The target is a fungal protein containing a plectin/eS10 N-terminal domain; the sequence used may represent only part of the protein. Its binding site spans a set of β-strands and the adjoining loops and helices.

Target sequence: MLIPKEDRNKIYQYLFKEGVLVAMKNFEVQHEEIDTKNLFVIKAMQSLTSKGFVKTQFSWQSYYYTLTDEGLEYLREYLNLPEGIVPKTLVVDAAPAPTRRSNGPRREDGEAYRRRERV

Starting design, a 68-residue minibinder with two helices: SEAELRREMREFRANLNFTMDIVRDAIRAAREGGGSRDAMERARNLLRTAIRLLRLMLREFRRQLAQQ

Modelled complex:
């Protein structure tokens, strides 16, 4: 079954962001949180599960999916995301630091020296 | 009914087992990684995933009870 690329991207983005996904076993409805058909969600998750990227549990007429480490890396590559972006289950504080990395080794120019005289 | 209660408890147990496997994976990751930053971060992530999953399952369980 072919899933439209736009819909697959929505599903993968949601799973990457949340780290978990729940889908009711009902092929005739839209997914409750993702703007796509529930059937597309279930089929996409089946594919990821067969590749070891997702683990699946079925309970209460619903599928519960969790993203594995291998799945995380696959989705990051598929979505072309930087390595610093992580799922919500990692509790990411969105951009508290002004730089993504320090300028390598600490620069100890005049800024560091002036600190003692004013602070 | 008692039959319905037994079925709900079986499904709850299956879901709990699924969640506990993730917790066991977290413990294993921490132990085998020897306390490295990467190993502890992986263990923490697995525990957060387990907690989020458990909350979703409990929400659904409460919905099942409310139908009765």
């Amino acid at each position: 079954m072919l899933i439209p690329k736009e819909d697959r991207n929505k599903i993968y983005q949601y799973l990457f962001k949340e780290g978990v996904l729940v889908a009711m076993k009902n092929f005739e409805v839209q997914h409750e949180e993702i703007d796509t058909k529930n059937l597309f969600v279930i089929k996409a998750m089946q594919s990821l599960t067969s590749k070891g990227f997702v683990k699946t549990q079925f309970s209460w007429q619903s599928y519960y999916y969790t993203l594995t480490d291998e799945g995380l890396e696959y989705l990051r590559e598929y979505l072309n995301l930087p390595e610093g972006i992580v799922p919500k289950t990692l509790v990411v504080d969105a951009a508290p630091a002004p730089t993504r990395r320090s300028n390598g080794p600490r620069r100890e120019d005049g800024e560091a020296y002036r600190r003692r005289e004013r602070v | 009914s008692e039959a319905e209660l037994r079925r709900e408890m079986r499904e709850f147990r299956a879901n709990l087992n699924f969640t506990m496997d993730i917790v066991r994976d977290a413990i294993r990751a921490a132990r085998e990684g020897g306390g490295s930053r990467d190993a502890m971060e992986r263990a923490r992530n697995l525990l957060r995933t387990a907690i989020r999953l458990l909350r979703l399952m409990l929400r659904e369980f409460r919905r099942q009870l409310a139908q009765q």

All structures and binding effects described here were predicted computationally, not measured. Each mutant carried one swap in the binder and was compared with the parent, the best design at that point.

## Mutant 1: F12I

F12, on binder helix 1, rested against target W60. Relative to the parent, F12I was computed to be neutral for binding and was not retained. I12 still met W60, and binder E11 gained a hydrogen bond to that tryptophan. A smaller hydrophobic side chain apparently sufficed.

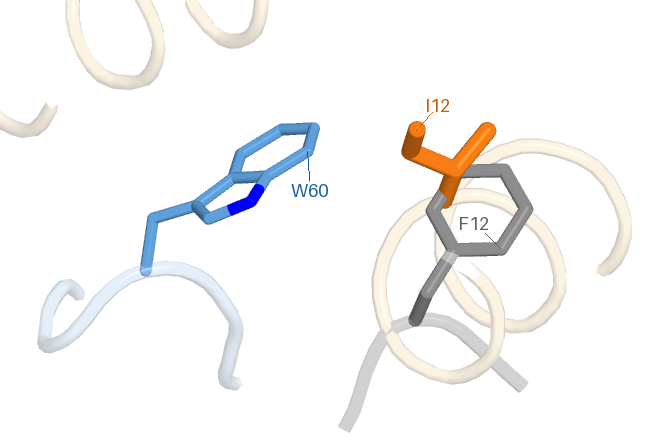
F12I beside target W60, with the old side chain in gray, the new one in orange and target residues in blue. The close-ups each come from a single predicted structure, whose polar contacts are dashed; the description keeps to bonds found in a majority of the models.

## Mutant 2: R52E

R52, on helix 2, contacted target E18, V20 and T89, forming a salt bridge with E18 while lying near the like-charged K88. With R52E applied, predicted binding was maintained, and the parent stood. E52 kept the V20 contact but faced E18 with a like charge. A new salt bridge between binder R63 and target E32, with relief from K88 repulsion, may have compensated.

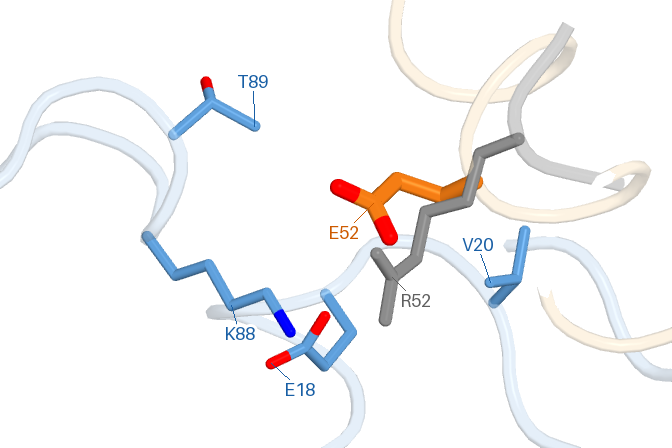
R52E with target E18, V20, K88 and T89.

## Mutant 3: F18V

F18, on helix 1, lay across target strand residues K55, T56 and Q57. Given F18V, the binder was expected to bind worse, and the swap was dropped. The complex could not be modelled with confidence. Valine may be too short to cover this stretch of strand.

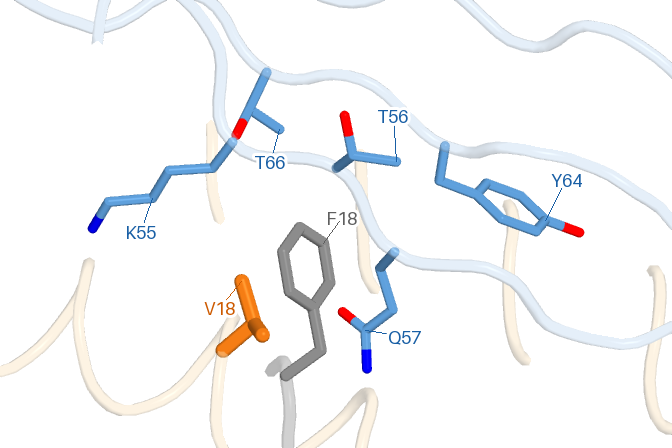
F18V with target K55, T56, Q57, Y64 and T66.

## Mutant 4: F18L

F18L put leucine in place of the same ring over target K55–Q57. After this swap, modelled binding was looser, so F18 stayed. Again no reliable pose emerged. Together with valine, this suggested that hydrophobicity alone could not replace a broad aromatic face.

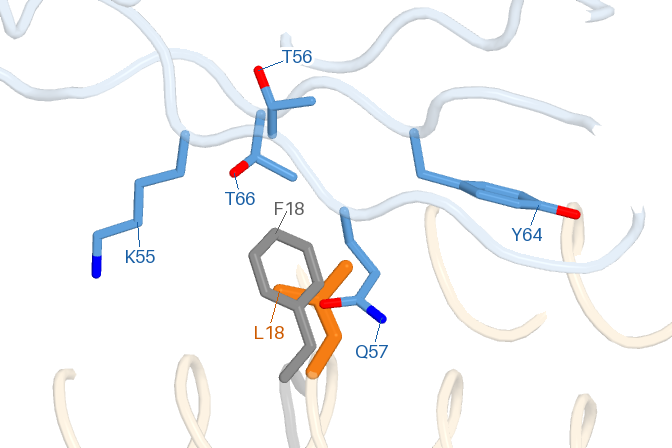
F18L with target K55, T56, Q57, Y64 and T66.

## Mutant 5: E8I

E8, on helix 1, hydrogen-bonded to target W60. The computed effect of E8I on binding was positive, and this mutant became the parent. I8 only grazed W60, while binder E11 gained a hydrogen bond to it. That bond had also appeared with F12I without benefit, so the contacts did not fully explain the gain.

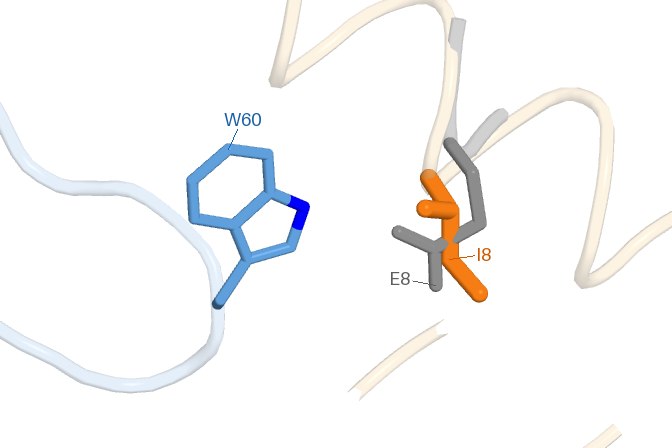
E8I near target W60, with the old binder superimposed on the new pose.

## Mutant 6: E41R

E41, on helix 2, made marginal contact with target L90. With E41R applied, predicted binding was enhanced, and the swap was carried forward. R41 had no consistent target partner in this model. The charge reversal may have acted through longer-range electrostatics.

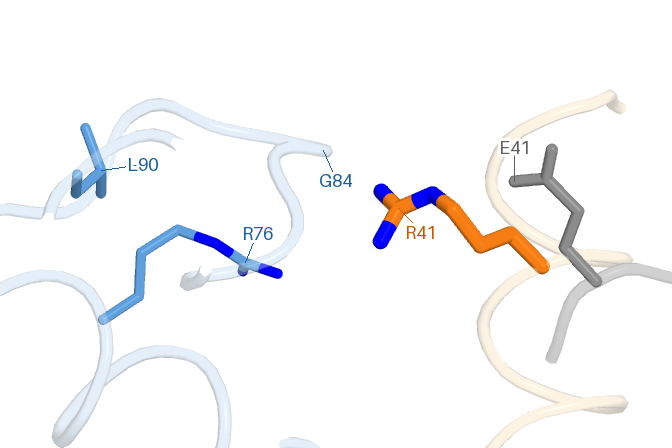
E41R with target R76, G84 and L90.

## Mutant 7: A29I

A29, on helix 1, scarcely reached target D69. Given A29I, the binder was expected to bind better, and the swap joined the parent. I29 packed against D69, and binder L46 gained contact with target T68. The larger side chain probably filled a gap at this edge of the interface.

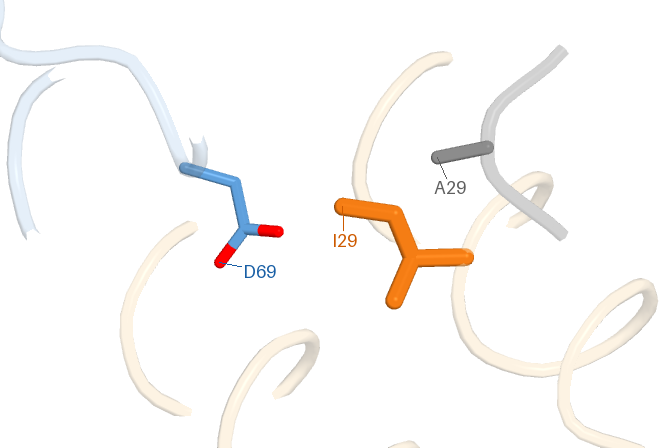
A29I beside target D69.

## Mutant 8: N45F

N45, on helix 2, hydrogen-bonded to target T89 and touched L90. After N45F, the binder was predicted to bind much as before, leaving the parent unchanged. F45 reached target G19, L67, L72, P87 and L90. Loss of the hydrogen bond and of binder L46's contact with target T68 may have offset the wider packing.

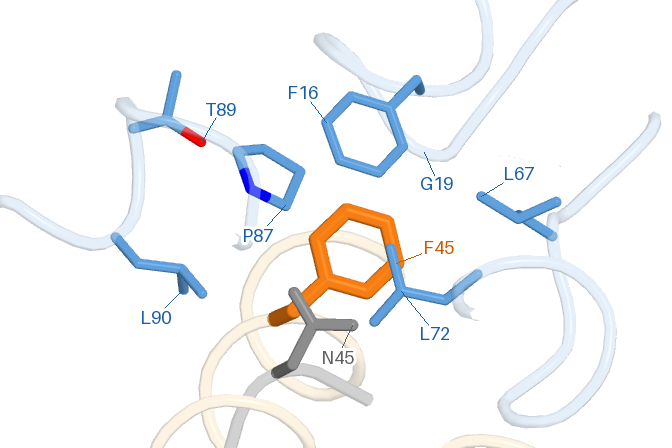
N45F with target G19, L67, L72, P87, T89 and L90.

## Mutant 9: N45R

N45R replaced the same asparagine beside target T89 and L90. Computed binding was essentially flat, and the swap was set aside. R45 hydrogen-bonded to the target backbone at L67 and T68 and lay against L72, P87 and L90. The cost of desolvating and ordering arginine may have cancelled these gains.

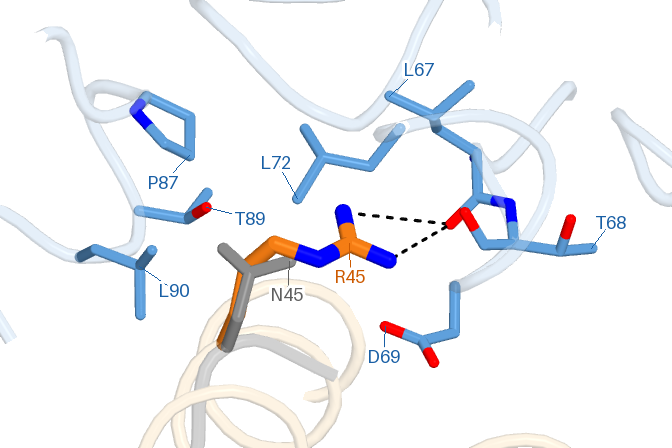
N45R with target L67, T68, L72, P87, T89 and L90.

## Mutant 10: T49I

T49, on helix 2, sat against target T66. With T49I applied, modelled binding held about level, and the parent was kept. I49 retained T66 and added target G19 and T89, but extra nonpolar contact here seemed to contribute little.

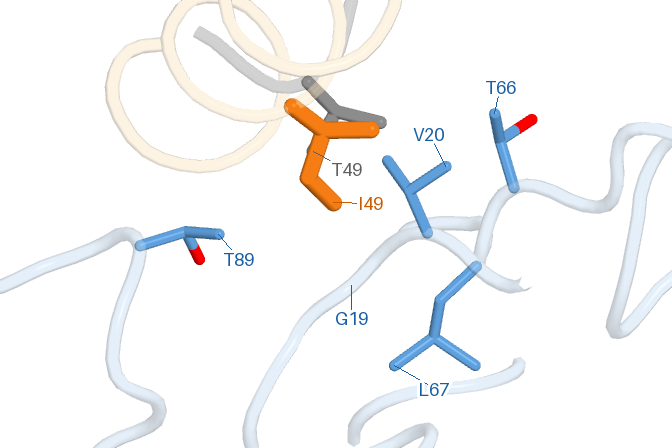
T49I with target G19, V20, T66, L67 and T89.

## Mutant 11: R42H

R42, on helix 2, packed against target D69 and formed a salt bridge with it. Given R42H, the binder was expected to bind far worse, and the swap was discarded. H42 made only a hydrogen bond to D69, while binder I29 and L46 lost target D69 and T68, respectively. Shorter and mostly uncharged, histidine probably could not anchor this region.

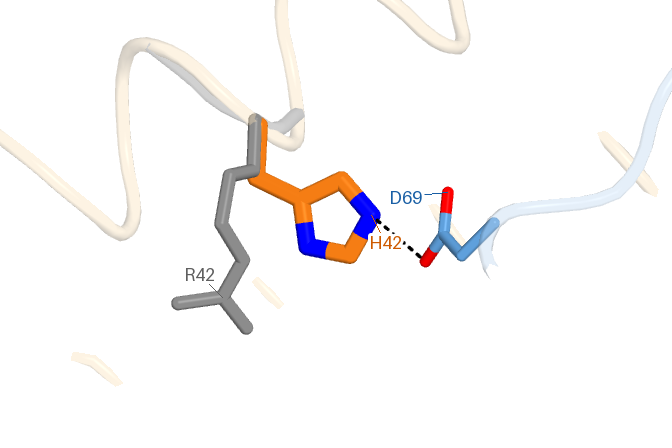
R42H near target D69, with the old binder superimposed on the new pose.

## Mutant 12: R42E

R42E reversed the charge of the arginine paired with target D69. After this swap, predicted binding was much looser, so R42 remained. E42 placed a negative charge near D69. The same I29 and L46 contacts disappeared, as did that between binder L53 and target V20. Both swaps at this position suggested that the salt bridge supported the surrounding packing.

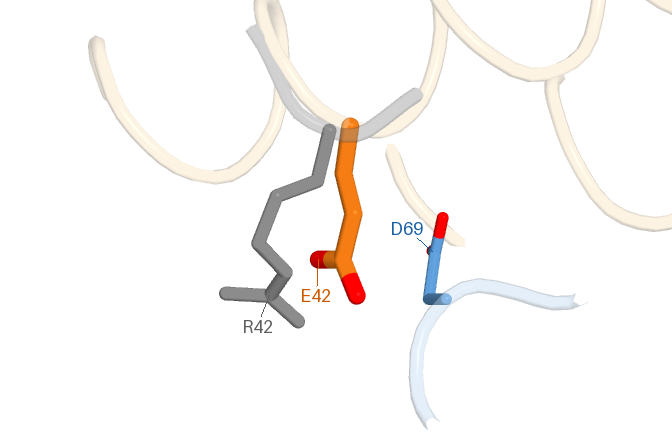
R42E beside target D69.

## Mutant 13: M57T

M57, on helix 2, contacted target Y64 in the parent. M57T was computed to favor binding and was adopted. T57 touched target W60 instead, and binder F18 extended onto target Y64 and T66. Binder N15 lost its contacts with target Q57 and W60, and binder D25 its salt bridge with target K55. The smaller residue may have let the helices settle differently, seating F18 more fully.

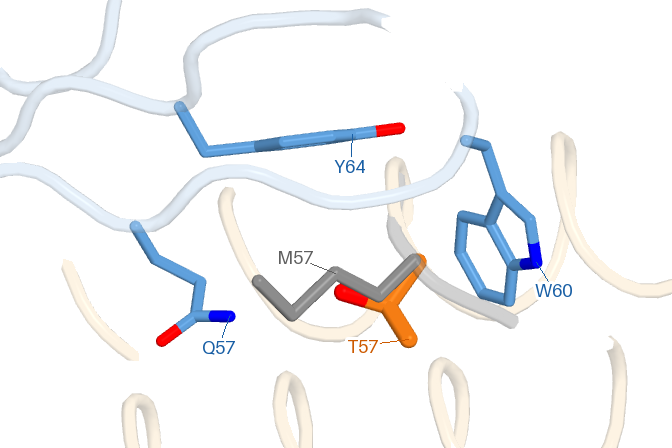
M57T with target Q57, W60 and Y64.

## Mutant 14: N45H

In the new parent, N45 rested on target P87. With N45H applied, predicted binding was maintained, and the swap was not kept. H45 met target L72 instead, and binder D25 regained its salt bridge with target K55. As before, position 45 appeared tolerant.

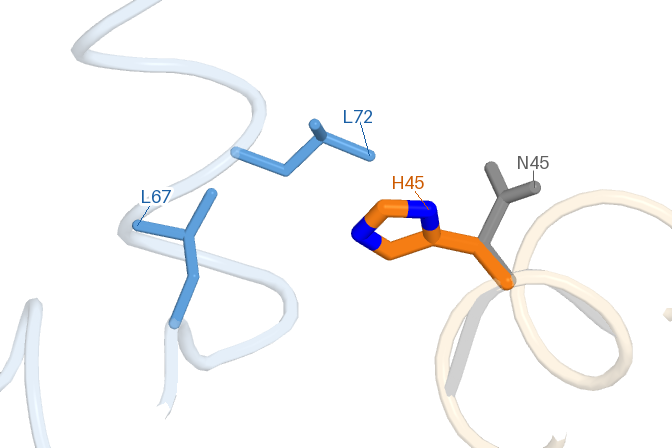
N45H near target L67 and L72, with the old binder superimposed on the new pose.

## Mutant 15: T49N

T49 now contacted target G19 and T66. Given T49N, the binder was expected to bind about equally well, and the parent stood. N49 kept G19 and hydrogen-bonded to the target L67 backbone. The binder's D25 salt bridge and L46 contact returned, but its L53 and L56 lost target V20, and its R41 approached the like-charged target R76. These changes plausibly balanced out.

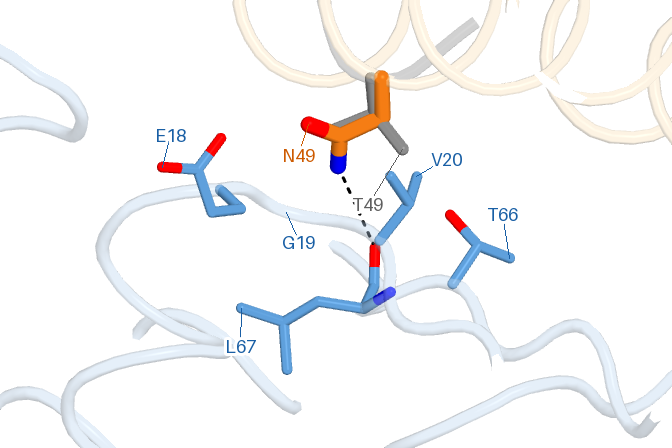
T49N with target E18, G19, V20, T66 and L67.

## Mutant 16: R48E

R48, on helix 2, brushed target P87 and K88. After R48E, modelled binding was much as before, and the swap was not retained. E48 touched target T89, and binder D25 again paired with target K55. Charge at this peripheral position seemed to matter little.

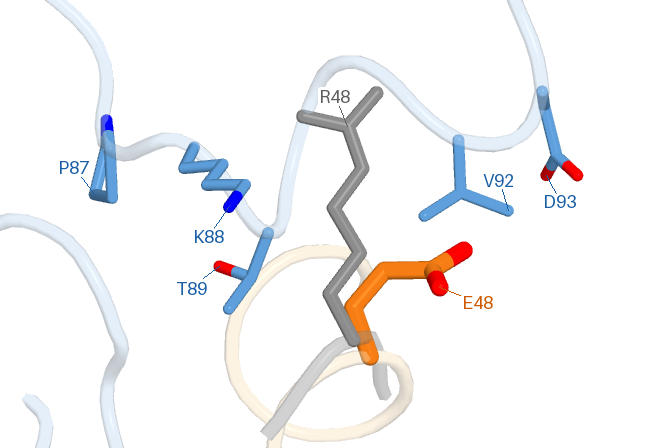
R48E with target P87, K88, T89, V92 and D93.

## Final design and target preferences

The best design combined E8I+A29I+E41R+M57T. It was predicted to bind far better than the start, with a confidently modelled interface.

Final sequence: SEAELRRIMREFRANLNFTMDIVRDAIRIAREGGGSRDAMRRARNLLRTAIRLLRLTLREFRRQLAQQ

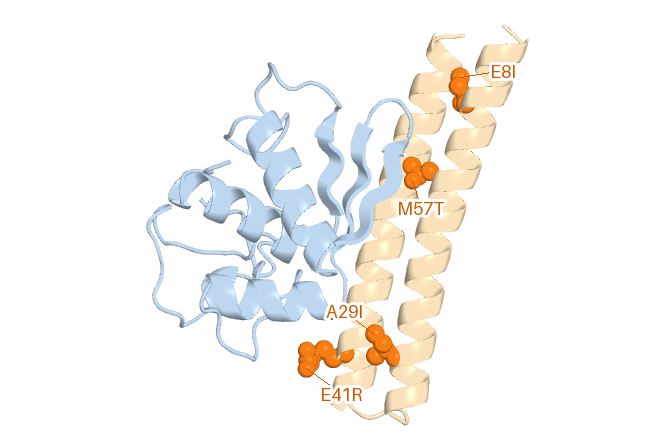
The final complex, with the target in pale blue, the binder in pale orange and side chains that differ from the start as orange spheres.

The predictions favored two binder anchors: an aromatic ring at position 18, spread over target K55–Q57, Y64 and T66, and arginine at 42, paired with target D69. They also preferred isoleucine to alanine at 29, beside D69, and threonine to methionine at 57, which joined binder E11, F12, E60, F61 and Q64 around target W60. Isoleucine at 8 and arginine at 41 were favored over glutamate for less clear reasons, although R41 touched target V86 in the final model.

Binder positions 12, 45, 48, 49 and 52 tolerated the swaps tried, and added contacts there brought no clear predicted gain. The changes to avoid, according to the predictions, were a smaller aliphatic residue at 18 and histidine or an acidic residue at 42.